The target is a DUF4019 domain-containing protein from Vibrio.

Target sequence: MLNEQTATRLDVQQNDSLQWLKIVDLQHYQQSWEKASDYFQSQISQSDWVDAVSAVRSSIGELVSRDITMSKPVTPLSDAPEGEYNQCQYKSTFSQGEFIETVTLLKENGDWKVVGYFVK

Starting nanobody, numbered sequentially along the chain: QVQLQESGGGLVQAGGSLRLSCAASGRSVSAYIIGWFRQAPGKEREFVAAISPGGGSTKYVDSVKGRFTISRDNSKNTVYLEMNSLKPEDTAVYYCGAYFAFSLIFIDWNDPNYWGQGTQVTVSS

In silico complex, binder last:
């Protein structure tokens, strides 16, 4: 029971992160904004997000492979909404190089939603 | 590729003001979170301020709140740091950096995608 519940929680958090990344990989940038958390949407307009993420993705090219390297609870910076946060990191190969992708999730109304994405 | 160049540094007396510029070439800065950072001799580089791609969100380290203002003029492909009420402890090399990121609450400040070359700010007492 405990092993199954722990594995289920990890699978859900990884699945939510990967499902969102799949939307970004398909260049469905408006949809990726719509699926993100309310907090994410309050920090950047849909049009600014589409401009920002499309520019990043055109710069690094097409996804070749993505391997998770970390998934763990994190404590947010002081100005973030109170709540449960999880952070997933990936070693990702795009056509223009290797990058570290970080997706941060916030549990909003029972659902894990993206509040952060960055690539380095 | 984006290339970043800082300018506007110099020597100023305590209580004075400077405006730093971070000019970009190669690609529009409108697509990036842009941050200002500083490094005093013998210290690690530290976050100072950041601005979202659209300019709608800003963040400041507590020590500069109320004194520094970050802004952007995307028509000039430039981000500014307006520094007022300068103190000797503000003395540092100031850098701008660009991130492939959208949220200011979980940025790894040690590893922006692009850095400028830096501009020296010296505040004399």

Every structure and outcome here is a model prediction, so experiments might tell a different story.

## Mutant 1: position 105

We begin in the binder's CDR3, with threonine in place of Ile105. The predicted outcome is essentially no change in affinity. Isoleucine rests against the target's Tyr39 and Ala80, but the mutant cannot be placed on the target with confidence, so the tie tells us little. The starting design remains the current lead.

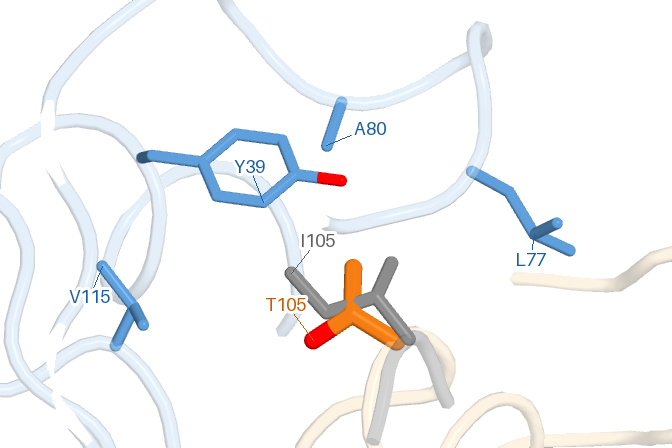
Threonine (new, orange) in place of Ile105 (old, gray), with the target's Tyr39, Leu77, Ala80 and Val115 in blue. Throughout, dashed lines are the polar contacts of just the one model drawn; the text counts only contacts that most of the models share.

## Mutant 2: position 33

Swapping in threonine in place of Ile33, in CDR1, is predicted to make the nanobody a much stronger binder. Neither residue touches the target consistently. Elsewhere, the binder's Asn110 settles against the target's Phe118, while its Asp111 gives up a salt bridge to the target's Lys120. The smaller side chain may let the loops sit differently, but the contacts don't account for so large a gain. This mutant becomes the current lead.

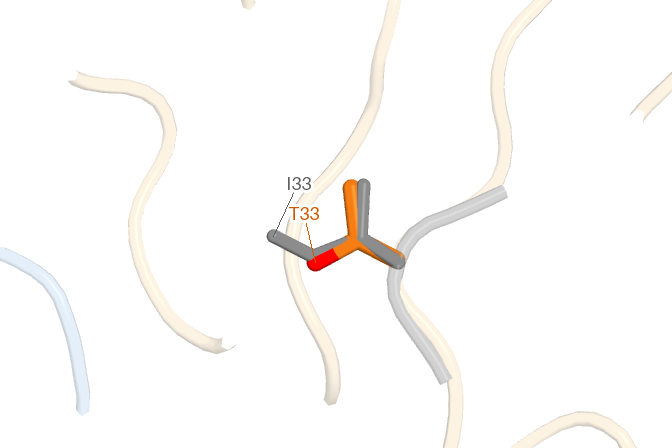
Threonine in place of Ile33, with no target residue near enough to be drawn.

## Mutant 3: position 111

For glutamate in place of Asp111, in CDR3, the computed effect on binding is about nil. Aspartate only grazes the target's Phe118, whereas glutamate hydrogen-bonds through its backbone to the target's Lys120. Both carry the same charge, and the extra length seems to buy nothing. We keep aspartate.

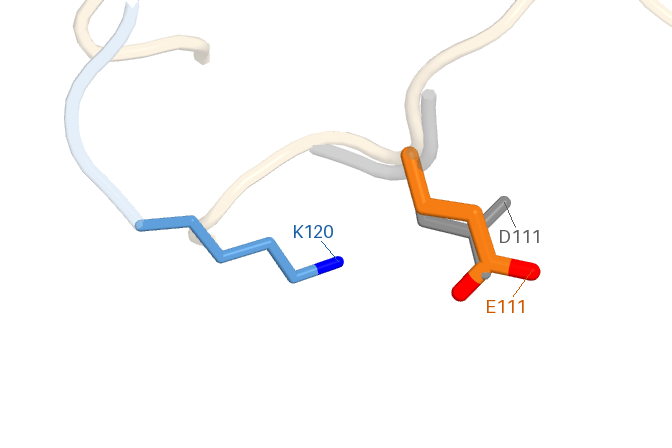
Glutamate in place of Asp111, beside the target's Lys120.

## Mutant 4: position 105

Benchmarked against the current lead, which now carries Thr33, threonine in place of Ile105 ranks far lower for predicted binding. Isoleucine lies against the target's Tyr39, Ala80 and Val115, and threonine holds on to Tyr39 alone. A shorter, polar side chain probably covers this hydrophobic patch poorly. Neighboring contacts shift too, and the binder's Asp111 recovers its salt bridge, but that is no rescue. Isoleucine stays.

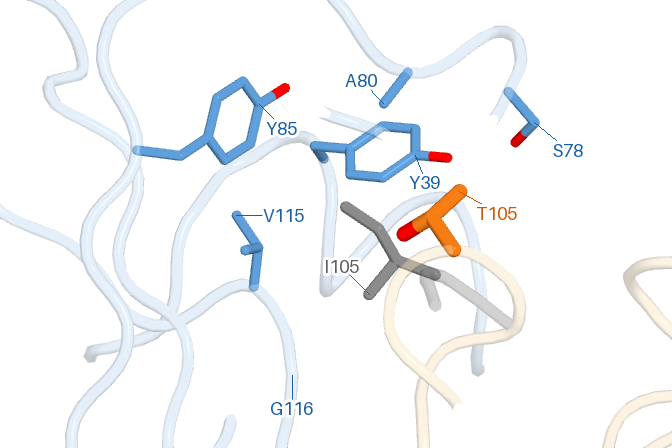
Threonine in place of Ile105, among target residues including Tyr39, Ala80, Tyr85 and Val115.

## Mutant 5: position 103

Now take threonine in place of Ser103, in CDR3. The prediction is a gain of affinity. Serine sits against the target's Phe40 and hydrogen-bonds to the backbone of its Val115. Threonine does both and also reaches the target's Gln43. The likely lesson is that an added methyl group fills a little space while the hydroxyl keeps its partner. The current lead now carries Thr33 and Thr103.

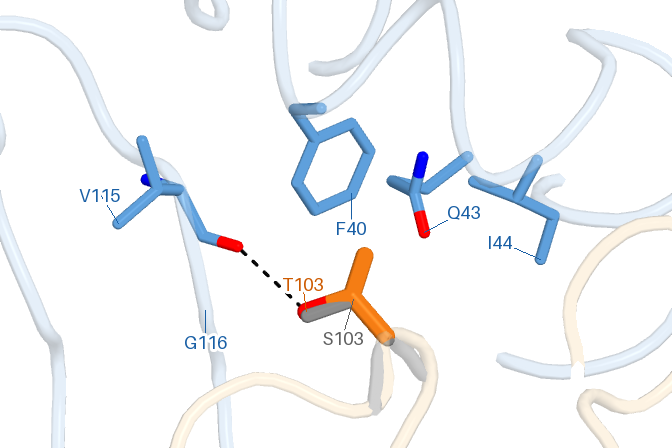
Threonine in place of Ser103, near the target's Phe40, Gln43 and Val115.

## Mutant 6: position 105

On this new background, swapping in threonine in place of Ile105 is expected to leave a much weaker binder. Isoleucine here nestles against the target's Tyr39, Tyr85 and Val115, while threonine merely brushes Tyr39, Ser78 and Val115. The binder's Thr103 also loses its hydrogen bond, and its Phe106 slides from the target's Val74 and Thr75 toward Tyr85 and Val115. Isoleucine seems to help seat this whole stretch of loop, and we keep it.

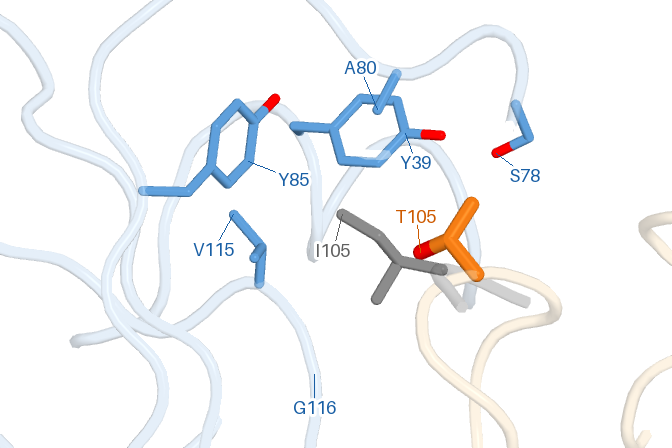
Threonine in place of Ile105, with the target's Tyr39, Ser78, Tyr85 and Val115 close by.

## Mutant 7: position 100

With valine in place of Phe100, in CDR3, the modelled effect on binding is strongly unfavorable. Yet both residues contact the target's Val56 and Val119, and both form a backbone-to-backbone hydrogen bond with Val119. The differences lie elsewhere: the binder's Ile105, Trp109 and Asn110 lose contacts, while new ones form at the target's Lys120. Perhaps a short, branched side chain supports the loop less well. The substitution is dropped.

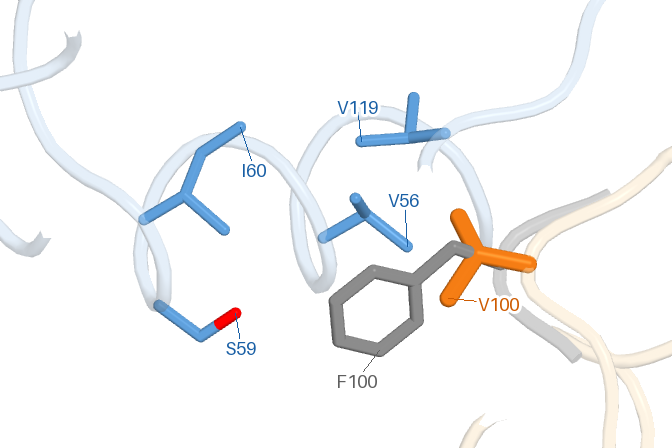
Valine in place of Phe100, facing the target's Val56, Ser59, Ile60 and Val119.

## Mutant 8: position 103

Set against the current lead, methionine in place of Thr103 ranks far lower for predicted binding. Methionine keeps the contacts with the target's Phe40 and Gln43 and adds Gly116, but it has no hydroxyl to offer the backbone of Val115. The binder's Pro53 also parts from the target's Ile44. Together with serine, this suggests that the site suits a small hydrogen-bonding residue better than extra bulk. Threonine stays.

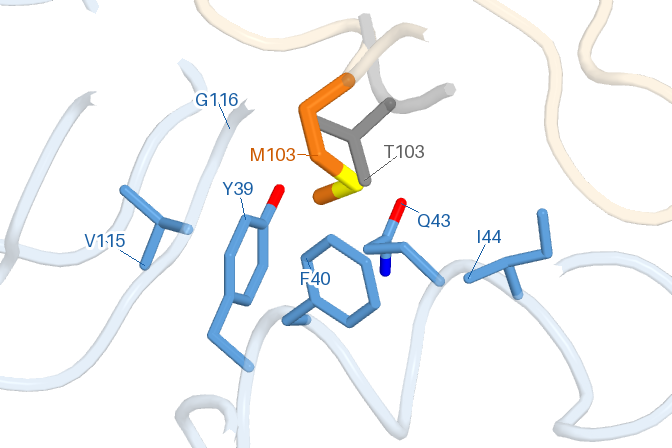
Methionine in place of Thr103, near the target's Phe40, Gln43, Val115 and Gly116.

## Mutant 9: position 53

We move to CDR2, with methionine in place of Pro53. The predicted outcome is a large loss of affinity. Both residues lie against the target's Ile44 and Ala52, but the binder's Ser57 loses its hydrogen bond to the backbone of the target's Gln43, and its Asp111 loses one to Lys120. Proline's ring restrains the backbone, so it may hold CDR2 in a shape that methionine cannot. We keep proline.

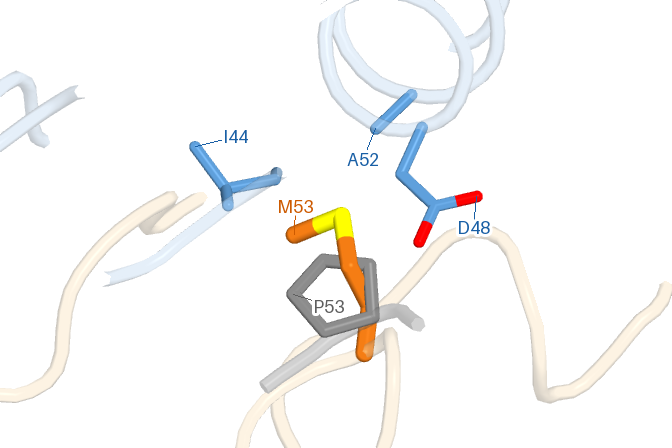
Methionine in place of Pro53, beside the target's Ile44, Asp48 and Ala52.

## Mutant 10: position 31

Swapping in glutamate in place of Ala31, in CDR1, is predicted to weaken binding. Alanine skims the target's Ala52, Ala55 and Val56. Glutamate makes firmer contact with Ala55, and the binder's Arg27 gains a hydrogen bond to that residue's backbone. However, the binder's Ala101, Ile105 and Trp109 each lose a contact. A charged group may be a poor match for this nonpolar stretch of helix. Alanine stays.

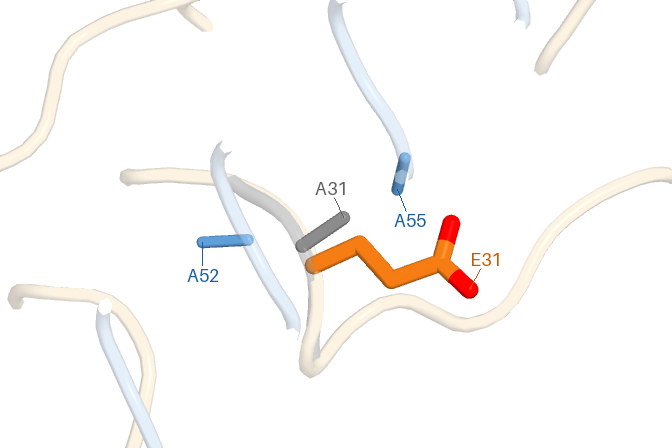
Glutamate in place of Ala31, next to the target's Ala52 and Ala55.

## Mutant 11: position 102

For valine in place of Phe102, in CDR3, the computed effect is heavily unfavorable for binding. Look at what the ring spans: the target's Trp49, Ala52, Val53, Val56 and Tyr117. Valine reaches only Trp49 and Phe40, and the binder's Ser57, Trp109 and Asn110 lose contacts as well. This pocket apparently needs size as well as hydrophobic character. The current lead is unchanged.

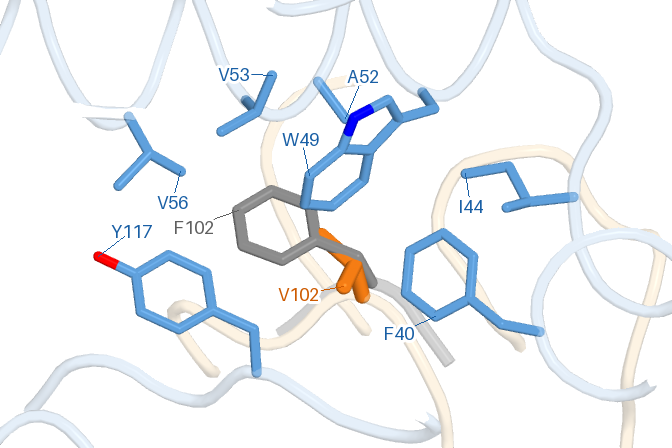
Valine in place of Phe102, surrounded by target residues including Phe40, Trp49, Val53, Val56 and Tyr117.

## Mutant 12: position 59

Compared with the current lead, tyrosine in place of Lys59, in CDR2, ranks far lower for predicted binding. Lysine only just reaches the target's Ser78 and Asp79, and tyrosine makes no lasting contact. The binder's Trp109 also leaves the target's Leu77. Lys59 forms a salt bridge with Asp79 in the starting design, so its charge may still matter, though such light contacts hardly explain the size of the loss. Lysine stays.

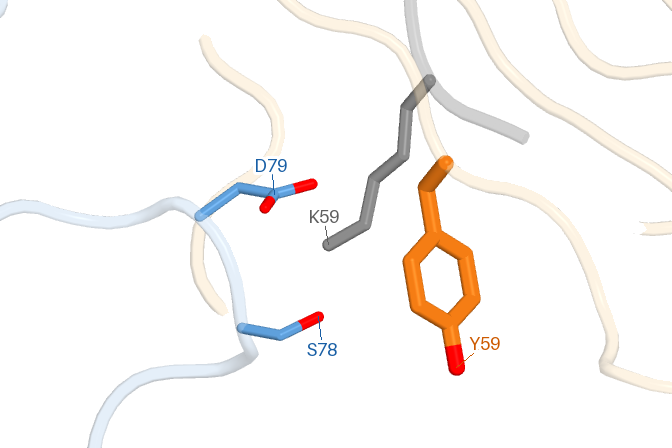
Tyrosine in place of Lys59, near the target's Ser78 and Asp79.

## Mutant 13: position 113

Next comes arginine in place of Asn113, in CDR3. The prediction is no real change in affinity. Asparagine hydrogen-bonds to the backbone of the target's Val119, whereas arginine leans on the target's Phe99. The binder's Asp111 also loses its backbone hydrogen bond to the target's Lys120. New packing may offset the lost bonds, and with nothing gained we keep asparagine.

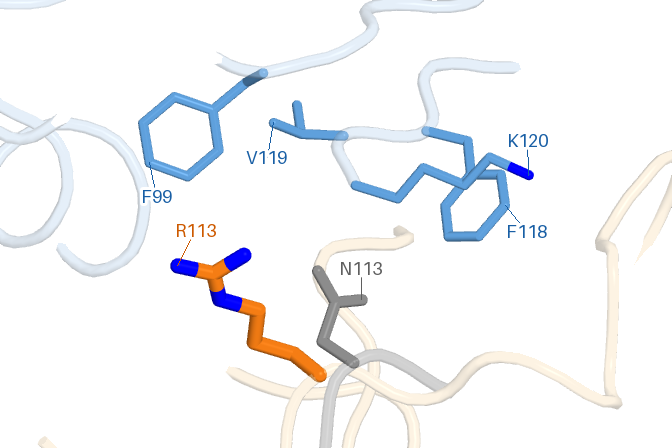
Arginine in place of Asn113, with the target's Phe99, Phe118, Val119 and Lys120.

## Mutant 14: position 106

Swapping in valine in place of Phe106, in CDR3, is expected to give a far weaker binder. The ring lies across the target's Val74, Thr75, Pro76 and Thr104, while valine makes only a glancing contact with Leu77. The binder's Trp109 and Asn110 come away from the target too. Valine is probably too short to reach this patch, and it is not carried forward.

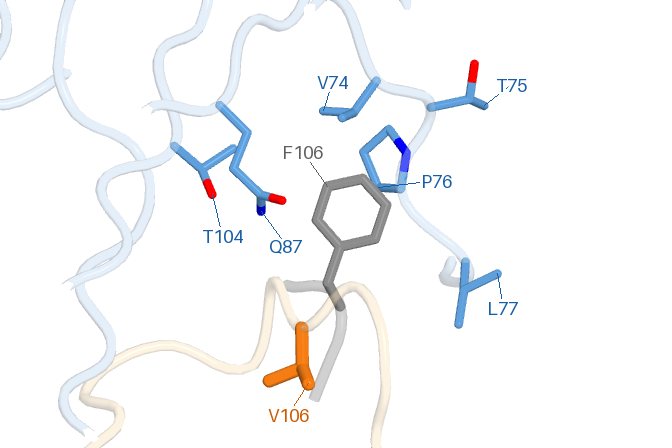
Valine in place of Phe106, by the target's Val74, Thr75, Pro76, Leu77 and Thr104.

## Mutant 15: position 106

With methionine in place of Phe106, the modelled effect on binding is unfavorable, though less so than with valine. Methionine keeps the target's Val74, Pro76 and Thr104 but misses Thr75. The binder's Trp109 and Asn110 again lose their contacts, and salt bridges gained by its Lys59 and Asp111 don't make up the difference. Length seems to recover part of the fit, with a broad, flat ring doing best. Phenylalanine stays.

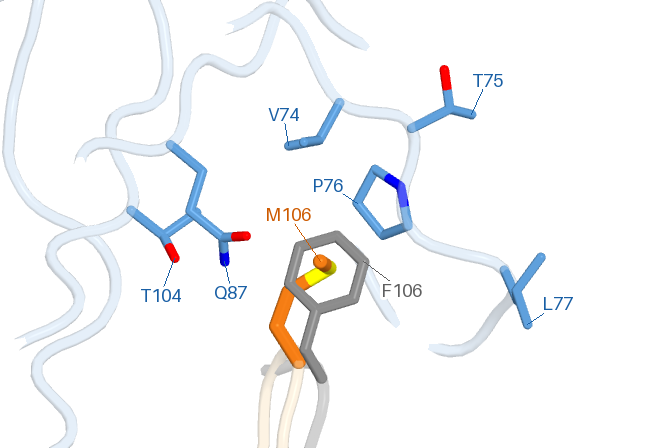
Methionine in place of Phe106, by the target's Val74, Thr75, Pro76 and Thr104.

## Mutant 16: position 52

Benchmarked against the current lead, lysine in place of Ser52, in CDR2, ranks far lower for predicted binding. Serine sits at the very edge of contact with the target's Gln43. The mutant's position on the target is too uncertain for us to read its contacts, so crowding by the long, charged side chain is only a guess. We keep serine.

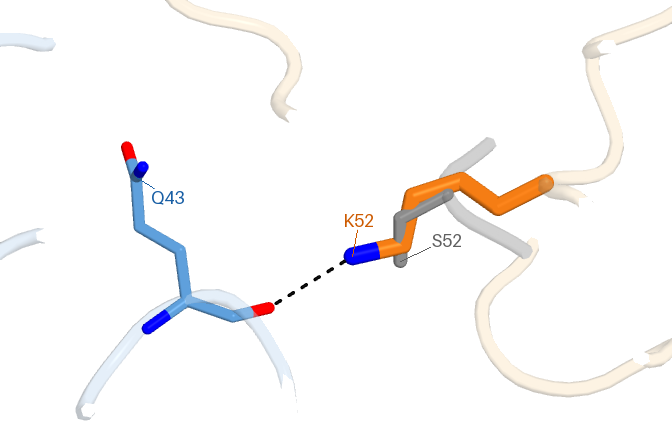
Lysine in place of Ser52, near the target's Gln43.

## Mutant 17: position 53

Consider glycine in place of Pro53. The predicted outcome is a steep loss of affinity. Proline's contacts with the target's Ile44 and Ala52 disappear, as do the binder's Thr103 contact with Gln43 and its Trp109 contact with Leu77. A new backbone hydrogen bond between the binder's Phe102 and the target's Tyr117 doesn't compensate. Since methionine keeps the local packing and also fares badly, proline's rigidity probably matters in its own right. Proline stays.

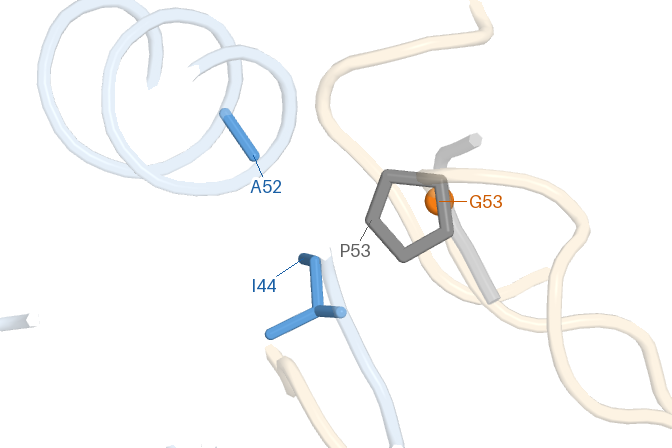
Glycine in place of Pro53, opposite the target's Ile44 and Ala52.

## Mutant 18: position 100

Swapping in arginine in place of Phe100 is predicted to leave an about equally good binder. Arginine keeps the contacts with the target's Val56 and Val119 and the backbone hydrogen bond, and adds the target's Phe99. Its long hydrocarbon stem may stand in for the ring where valine cannot. The binder's Ile105, Trp109 and Asn110 lose the same contacts as with valine, so those losses alone don't explain valine's result. The current lead stands.

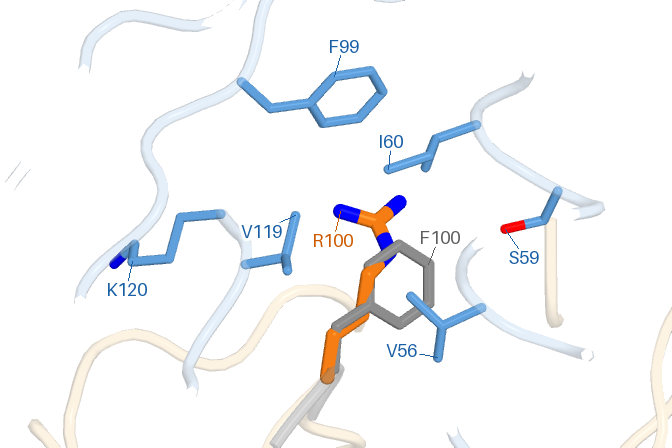
Arginine in place of Phe100, among target residues including Val56, Phe99 and Val119.

## What the target asks for

The best design carries threonine in place of Ile33 and threonine in place of Ser103. It is predicted to bind far better than the starting nanobody, and its modelled interface is a confident one.

Final sequence: QVQLQESGGGLVQAGGSLRLSCAASGRSVSAYTIGWFRQAPGKEREFVAAISPGGGSTKYVDSVKGRFTISRDNSKNTVYLEMNSLKPEDTAVYYCGAYFAFTLIFIDWNDPNYWGQGTQVTVSS

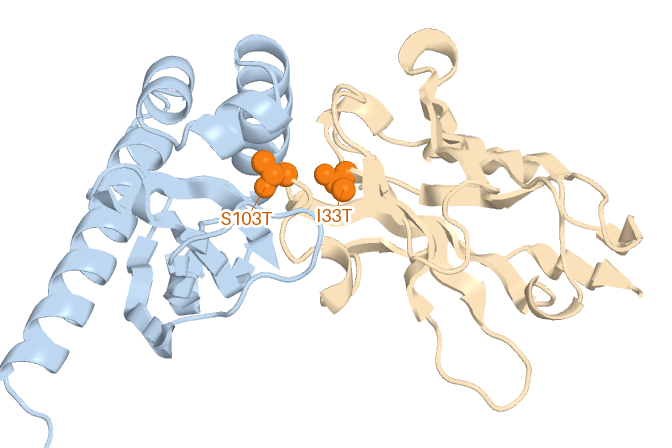
The whole final complex, with the target in pale blue, the binder in pale orange and the side chains of Thr33 and Thr103 as orange spheres.

The predictions favor an interface carried by the binder's CDR3. They favor large aromatic rings at 102, against the target's Trp49 and Tyr117, and at 106, across its Val74 to Pro76. Position 105 does best with hydrophobic isoleucine, and 103 with threonine, small and able to hydrogen-bond to the backbone of the target's Val115. Position 100 accepts phenylalanine or arginine, which suggests that reach matters there, while 111 and 113 tolerate the polar substitutions tried.

Outside CDR3, the predictions favor rigid proline at 53, lysine at 59, small residues at 31 and 52, and threonine at 33, which apparently acts indirectly. They argue against shrinking the hydrophobic anchors, adding bulk at 103, or bringing long charged side chains to 31 or 52. Nor do they reward chasing a salt bridge to the target's Lys120, which turns up repeatedly in mutants predicted to bind more weakly.